Client: A tryptophan sits on a helix beside a strand in my target, a Rhizobium protein of the sugar phosphate isomerase/epimerase family. How does my minibinder meet that site?

Target sequence: MSSGDTVWFEIDCGWVTRAGADPAAELKRYADRIIAIQMKDMAPKGTATEDGWAATGDGMIDWEKFVPLFRETKAEHIVTEHDNPADWRRFARRSIEHIKALGL

Starting binder: LYLFARLAQANEPITDADLDLLADPNVRFEVKRKLTRGGNIYYLVEFDDTIFVIERRPSGRVSVFVRL

Backbone model:
């Protein structure tokens, strides 16, 4: 940690992936500054509903690949969110189930 | 994140409507606490010995927070 100007931030794995970048690269690069990890997931290609988002684990992102990298960060929590879920209870349930299955 | 600590000390009543809203026949979420703040509703929820926070915004956005 630097002596006076530490900037803490959240990495949004869903938006990083959607922008065409690799979450692994960002996780490694900023491991000592990441305080939160956003596990927003992308719906399958061509999905026209729910703005192309999915519950964590129901989408296209291979989360198992990133879990070891999450553990190398300073993150204190995980967040997942959906801006306009068709069924918000199912979104929450599915996301929690998958996060637990990943051992997080 | 101060949210978990604030929710742990919340004393806002949990209503039957809250319980019905979070009910799911396939998953038994236990609603422990409720906090209304800044127009958002937060629920501290337990599932299988894991504590989560569910945030509902008036916009329809839902966020789930898990402590590492």
């Amino acid at each position: 940690m630097s002596s006076g100007d530490t900037v803490w931030f959240e990495i949004d794995c869903g938006w990083v992936t959607r922008a065409g970048a690799d979450p692994a690269a960002e996780l490694k690069r900023y491991a000592d500054r990441i305080i939160a990890i956003q596990m927003k997931d992308m719906a399958p290609k061509g999905t026209a509903t729910e703005d192309g988002w999915a519950a964590t684990g129901d989408g296209m992102i291979d989360w198992e690949k990133f879990v070891p990298l999450f553990r190398e960060t300073k993150a204190e929590h995980i967040v997942t969110e959906h801006d306009n879920p068709a069924d918000w209870r199912r979104f929450a349930r599915r996301s929690i189930e998958h996060i637990k299955a990943l051992g997080l | 994140l101060y949210l978990f600590a604030r929710l742990a000390q919340a004393n806002e009543p949990i209503t039957d409507a809250d319980l019905d809203l979070l009910a799911d026949p396939n998953v038994r979420f236990e609603v422990k606490r409720k906090l209304t703040r800044g127009g958002n509703i937060y629920y501290l929820v337990e599932f299988d010995d894991t504590i989560f926070v569910i945030e509902r915004r008036p916009s329809g956005r839902v966020s789930v927070f898990v402590r590492l």

Consultant: Its fourth strand pairs with the target's strand, while its side chains cover the helix from Trp88 to Lys100. Residues numbered up to 68 here are the binder's, and those from 75 on are the target's. Every structure and outcome is a computed prediction, not a laboratory measurement. Each variant is compared with the working design, the best so far, and only improvements carry forward.

Client: What happens with A23R and V64Y?

Consultant: That variant is expected to be a much weaker binder. Val64, on the pairing strand, originally fits against the target's Thr80, Ala92 and Ile96. Now the binder cannot be placed reliably, perhaps because tyrosine is too large there.

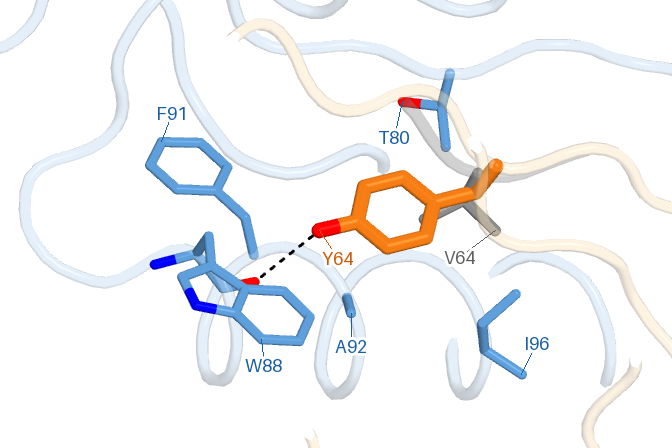
V64Y near Thr80, Ala92 and Ile96, with the old side chain gray, the new one orange and target residues blue. Dashes in these pictures mark polar contacts in a single prediction; the text follows the consensus of the predictions, so the two can differ.

Client: And L21Y, R56W and V62L?

Consultant: Expect a weaker binder. Tyr21 still touches the target's Trp88, but position 56 lets go of it. Leu62 keeps its backbone hydrogen bond to His82 yet loses Pro85, suggesting valine's shape fits better.

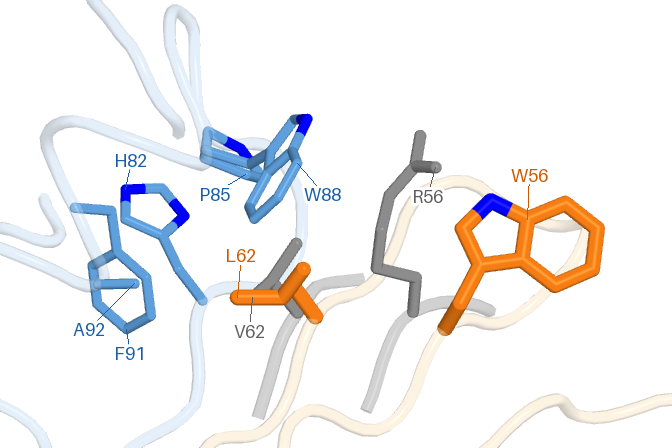
V62L and R56W near target His82, Pro85 and Trp88.

Client: What about L22D, F29P and F65I?

Consultant: Predicted binding is about the same. In its loop, Pro29 keeps the target's Ile96 but loses Arg93, while Ile65 adds His77 to its Val79 contact. Neither phenylalanine seems essential.

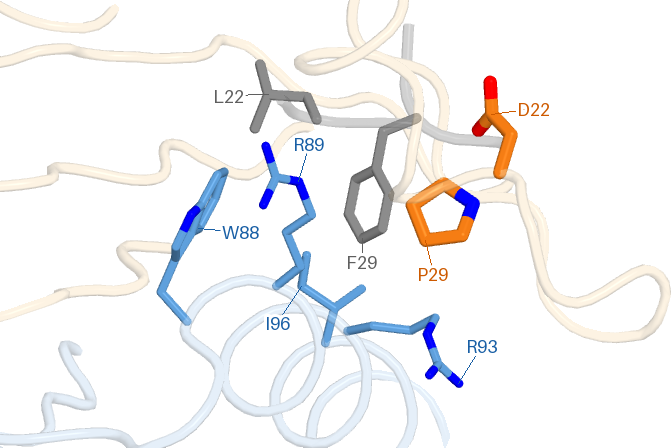
F29P and L22D near target Arg89, Arg93 and Ile96.

Client: How do L21A, L22A and A23T fare?

Consultant: Expected strength hardly changes. Shortening Leu21 removes its contact with the target's Trp88, though a new backbone hydrogen bond from Ala17 to Arg89 may compensate.

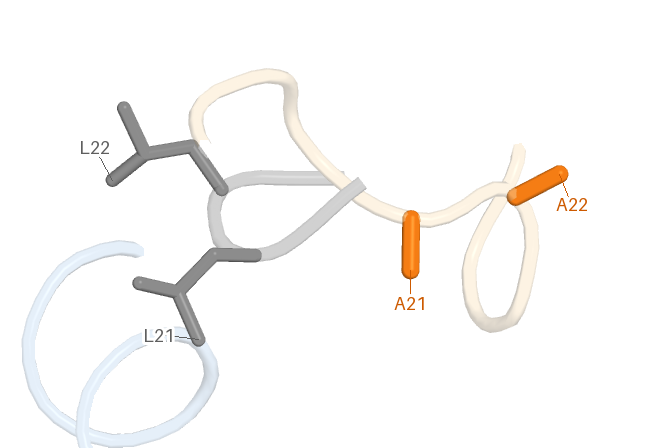
L21A and L22A, with the old binder laid onto the new pose.

Client: Suppose we take F52V, S63V and V64F.

Consultant: A much weaker binder is predicted. Phe64 reaches the target's Trp88 and Phe91 but leaves Ile96, Val63 cannot hydrogen-bond to Glu81 as serine does, and Val52 loses Lys100. Any of these could contribute.

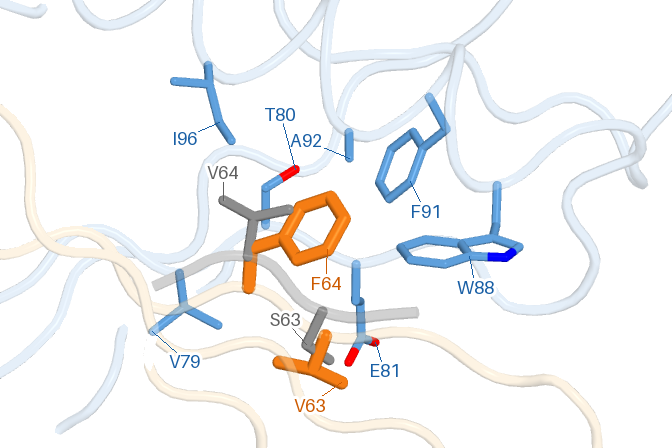
V64F and S63V near target Glu81, Trp88, Phe91 and Ile96.

Client: What do F29Y and D48T do?

Consultant: They leave predicted binding roughly level. Tyr29 keeps the target's Ile96 but not Arg93. Thr48 gives up aspartate's salt bridge to Lys100, so that charge pair appears dispensable.

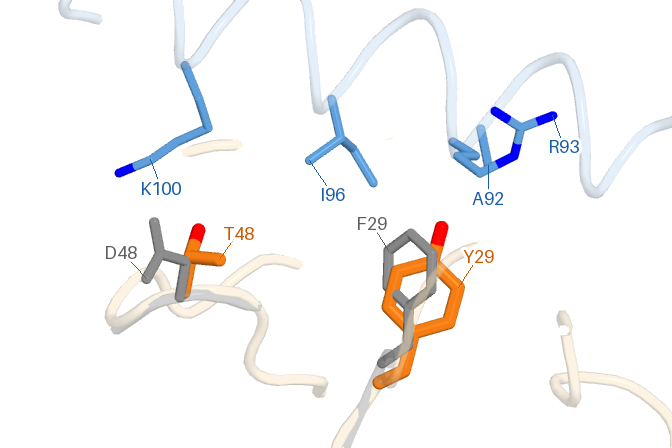
F29Y and D48T near target Arg93, Ile96 and Lys100.

Client: And A23D, T50W and V64W?

Consultant: This is expected to bind far more weakly. The binder shifts: position 64 pairs with the target's His82 instead of Thr80, and position 50 leaves Lys100 for Ala92, Arg93 and Ile96. The bulky rings probably cannot fit the original alignment.

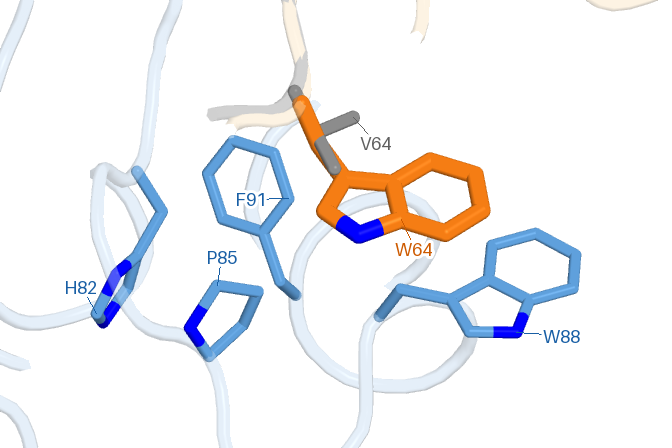
V64W near target His82, Pro85, Trp88 and Phe91, with the old binder laid onto the new pose.

Client: What about T50S and V66L?

Consultant: That is expected to be a stronger binder, and it becomes the working design. Ser50 preserves the hydrogen bond to the target's Lys100. Leu66 keeps its backbone bond to Ile78 and trades contact with Ile99 for Ile78 and Leu104. Its longer side chain may fill that hydrophobic patch better, though either replacement could be responsible.

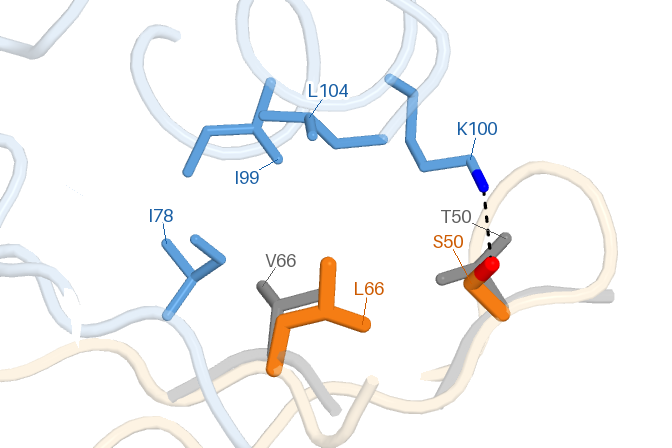
V66L and T50S near target Ile78, Ile99, Lys100 and Leu104.

Client: How about R56Y, R61N and S63N?

Consultant: Predicted binding weakens. Tyr56 stays against the target's Trp88, but neutral Asn61 replaces a salt bridge to Asp83 with hydrogen bonds, and position 63 loses its hydrogen bond to Glu81. This acidic pair may prefer a positive partner.

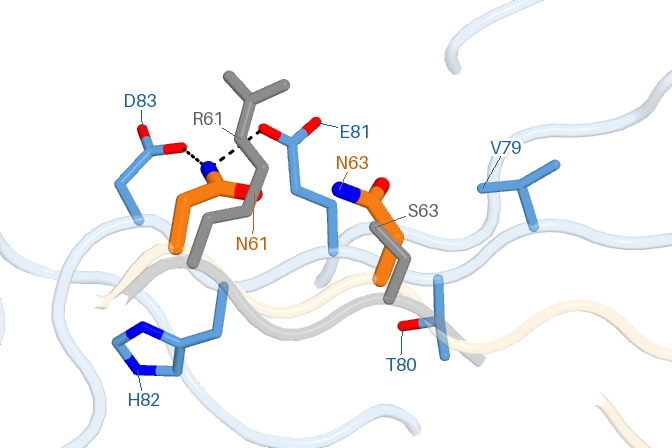
R61N and S63N near target Glu81 and Asp83.

Client: And D20E, R56W and V62H?

Consultant: Expect a much weaker binder. Glu20 remains peripheral and Trp56 touches the target's Trp88, but position 62 loses Phe91. Polar histidine plausibly suits that hydrophobic cluster poorly.

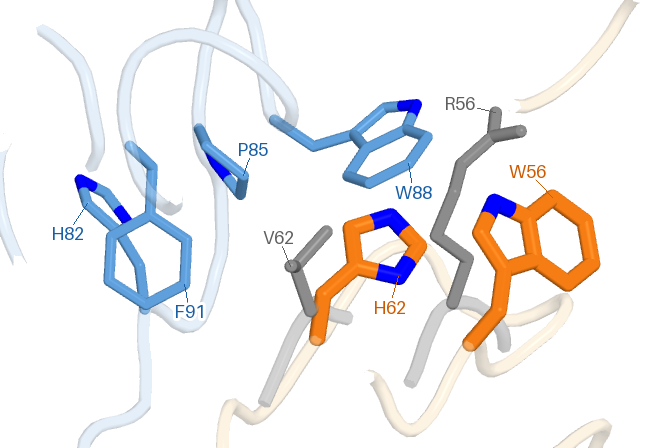
V62H and R56W near target Pro85, Trp88 and Phe91.

Client: What comes of F52Y, R61S and S63D?

Consultant: The prediction is a weaker binder. Tyr52 loses the target's Lys100, Ser61 forfeits the Asp83 salt bridge, and Asp63 puts a negative charge beside Glu81, where repulsion is likely.

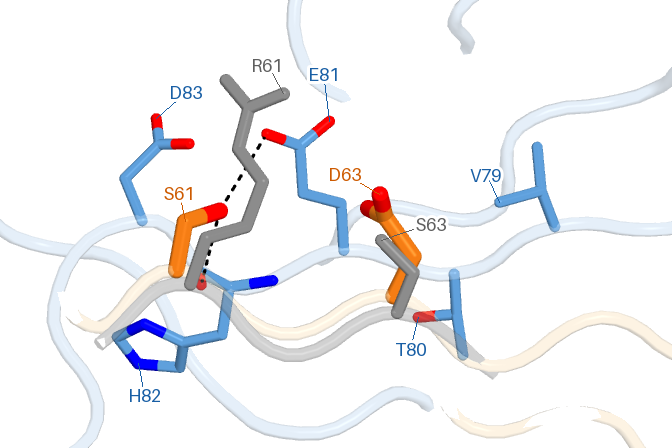
R61S and S63D near target Val79, Glu81 and Asp83.

Client: Consider D20Y, R56V and R61K.

Consultant: Expected binding is comparable, so the working design stays. Lys61 forms salt bridges with the target's Glu81 and Asp83, suggesting either positive side chain serves. Even small Val56 still reaches Trp88, while Tyr20 makes no lasting contact.

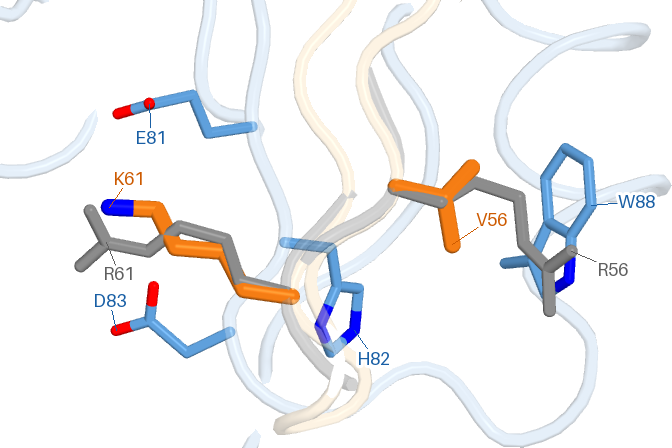
R61K and R56V near target Glu81, Asp83 and Trp88.

Client: What about D48H, R56M and G60D?

Consultant: Together they make a weaker predicted binder. His48 loses the target's Lys100, while Met56 retains Trp88. Asp60, like the glycine, only grazes the loop around Asp83. Its charge may be unwelcome, but the contacts give no clear cause.

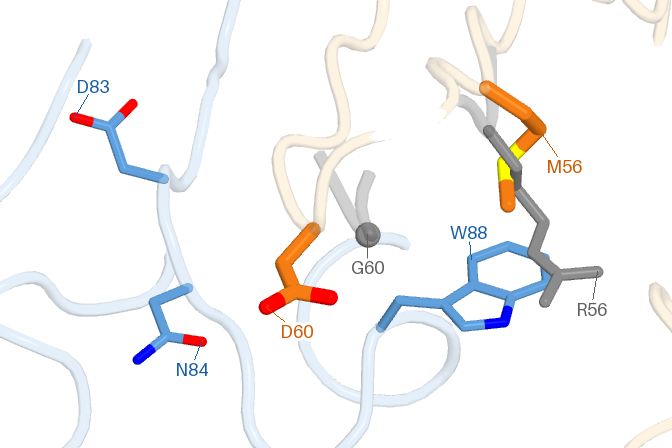
G60D and R56M near target Asp83, Asn84 and Trp88.

Client: And F47L with D48L?

Consultant: Binding is expected to weaken. Phe47 spans the target's Ile96, Glu97 and Lys100, whereas Leu47 reaches only Ile96. Leu48 touches the other two, but apparently cannot stand in for the broad ring.

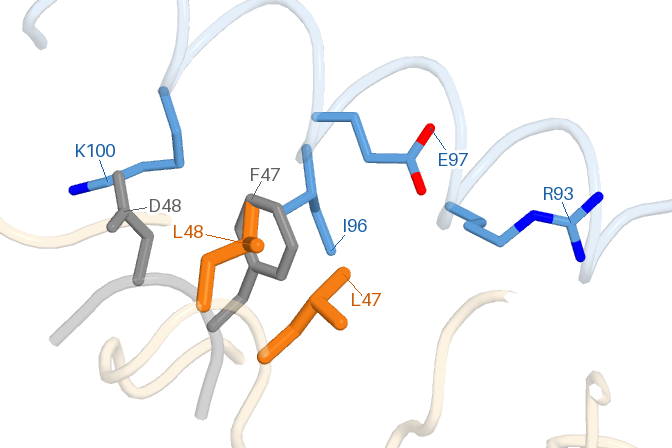
F47L and D48L near target Ile96, Glu97 and Lys100.

Client: How do D20E, I54M and V62R fare?

Consultant: This variant is expected to be a weaker binder. Met54 loses isoleucine's contact with the target's Ile96. Arg62 keeps valine's partners, but placing a charge among Pro85, Trp88 and Phe91 is probably costly.

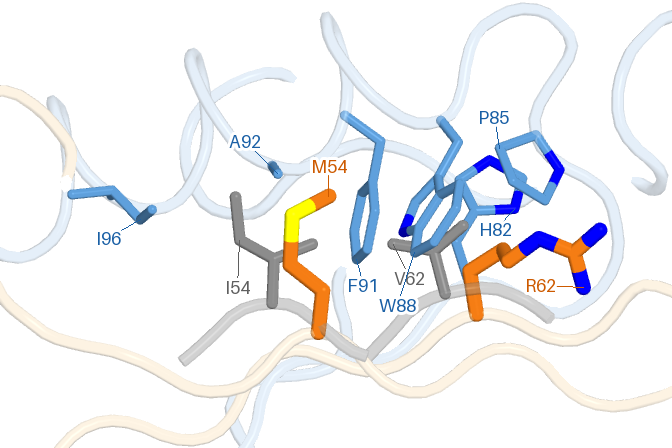
V62R and I54M near target Pro85, Trp88, Phe91 and Ile96.

Client: What of L21F, F52D and R56Q?

Consultant: Weaker binding is predicted. Phe21 loses the target's Trp88, which Gln56 retains. Asp52 scarcely reaches Ile96 and Lys100, likely uncovering the nonpolar surface that phenylalanine shields.

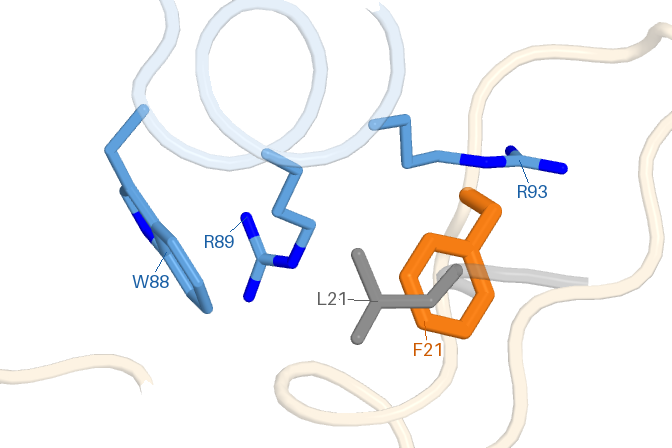
L21F near target Trp88, Arg89 and Arg93.

Client: And L7V, F29I and D48E?

Consultant: A stronger binder is expected, so all three join the working design. Ile29 holds the target's Arg93 and Ile96 but drops Glu97, Glu48 merely brushes Lys100, and Val7 has no stable partner on the target. These contacts don't explain the gain.

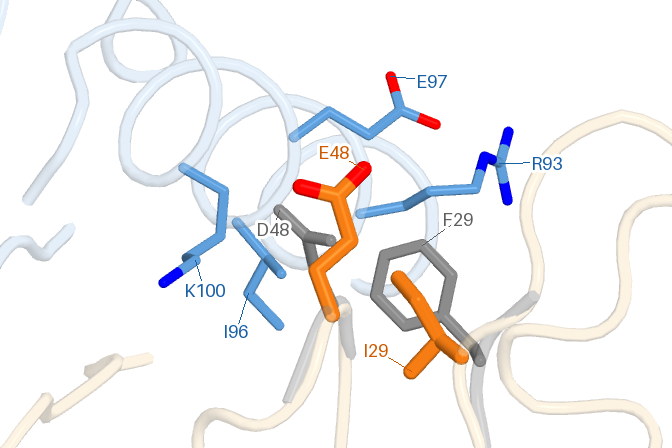
F29I and D48E near target Arg93, Ile96, Glu97 and Lys100.

Client: What happens with N11S, L22F and R67S?

Consultant: Expect a stronger binder, with all three carried forward. Leu22 only skims the target's helix, whereas Phe22 rests against Trp88, Arg89, Ala92 and Arg93. That broader packing may outweigh Asp24's lost salt bridge to Arg93. The serines make little or no contact, though no variant isolates the ring's effect.

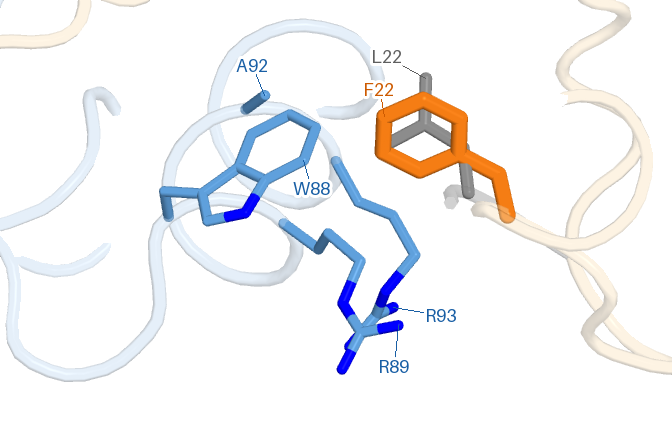
L22F near target Trp88, Arg89, Ala92 and Arg93.

Client: Which design is best overall?

Consultant: The one carrying L7V, N11S, L22F, F29I, D48E, T50S, V66L and R67S. It is expected to be a much stronger binder than the start, and its interface is modelled with confidence.

Final binder: LYLFARVAQASEPITDADLDLFADPNVRIEVKRKLTRGGNIYYLVEFEDSIFVIERRPSGRVSVFLSL

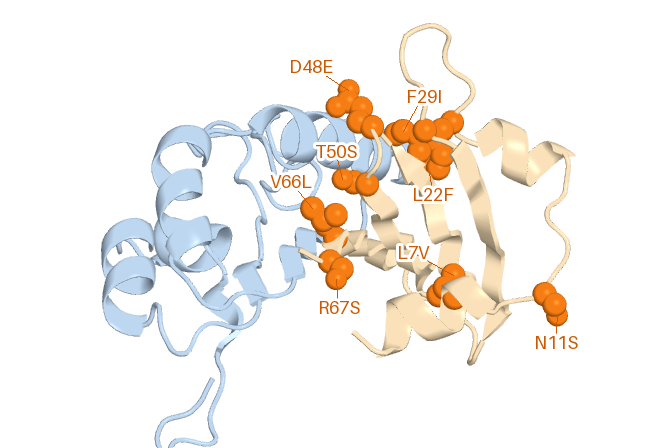
The whole final complex, with the target pale blue, the binder pale orange and side chains that differ from the start as orange spheres.

Client: So what does this target want?

Consultant: The predictions favor a binder strand whose positions 62, 64, 66 and 68 make backbone bonds to the target's His82, Thr80, Ile78 and Glu76. Since replacements come in groups, side-chain preferences are inferences: compact valines at 62 and 64, leucine at 66, and a positive residue at 61 with serine at 63 facing Glu81 and Asp83.

Over the target's helix, they favor hydrophobic cover from phenylalanines at 22, 47 and 52 and isoleucines at 29 and 54, plus a small hydroxyl side chain at 50 for Lys100. They disfavor aromatic rings at 64, larger or polar residues at 62, negative charge at 63, and giving up phenylalanine at 47 or 52.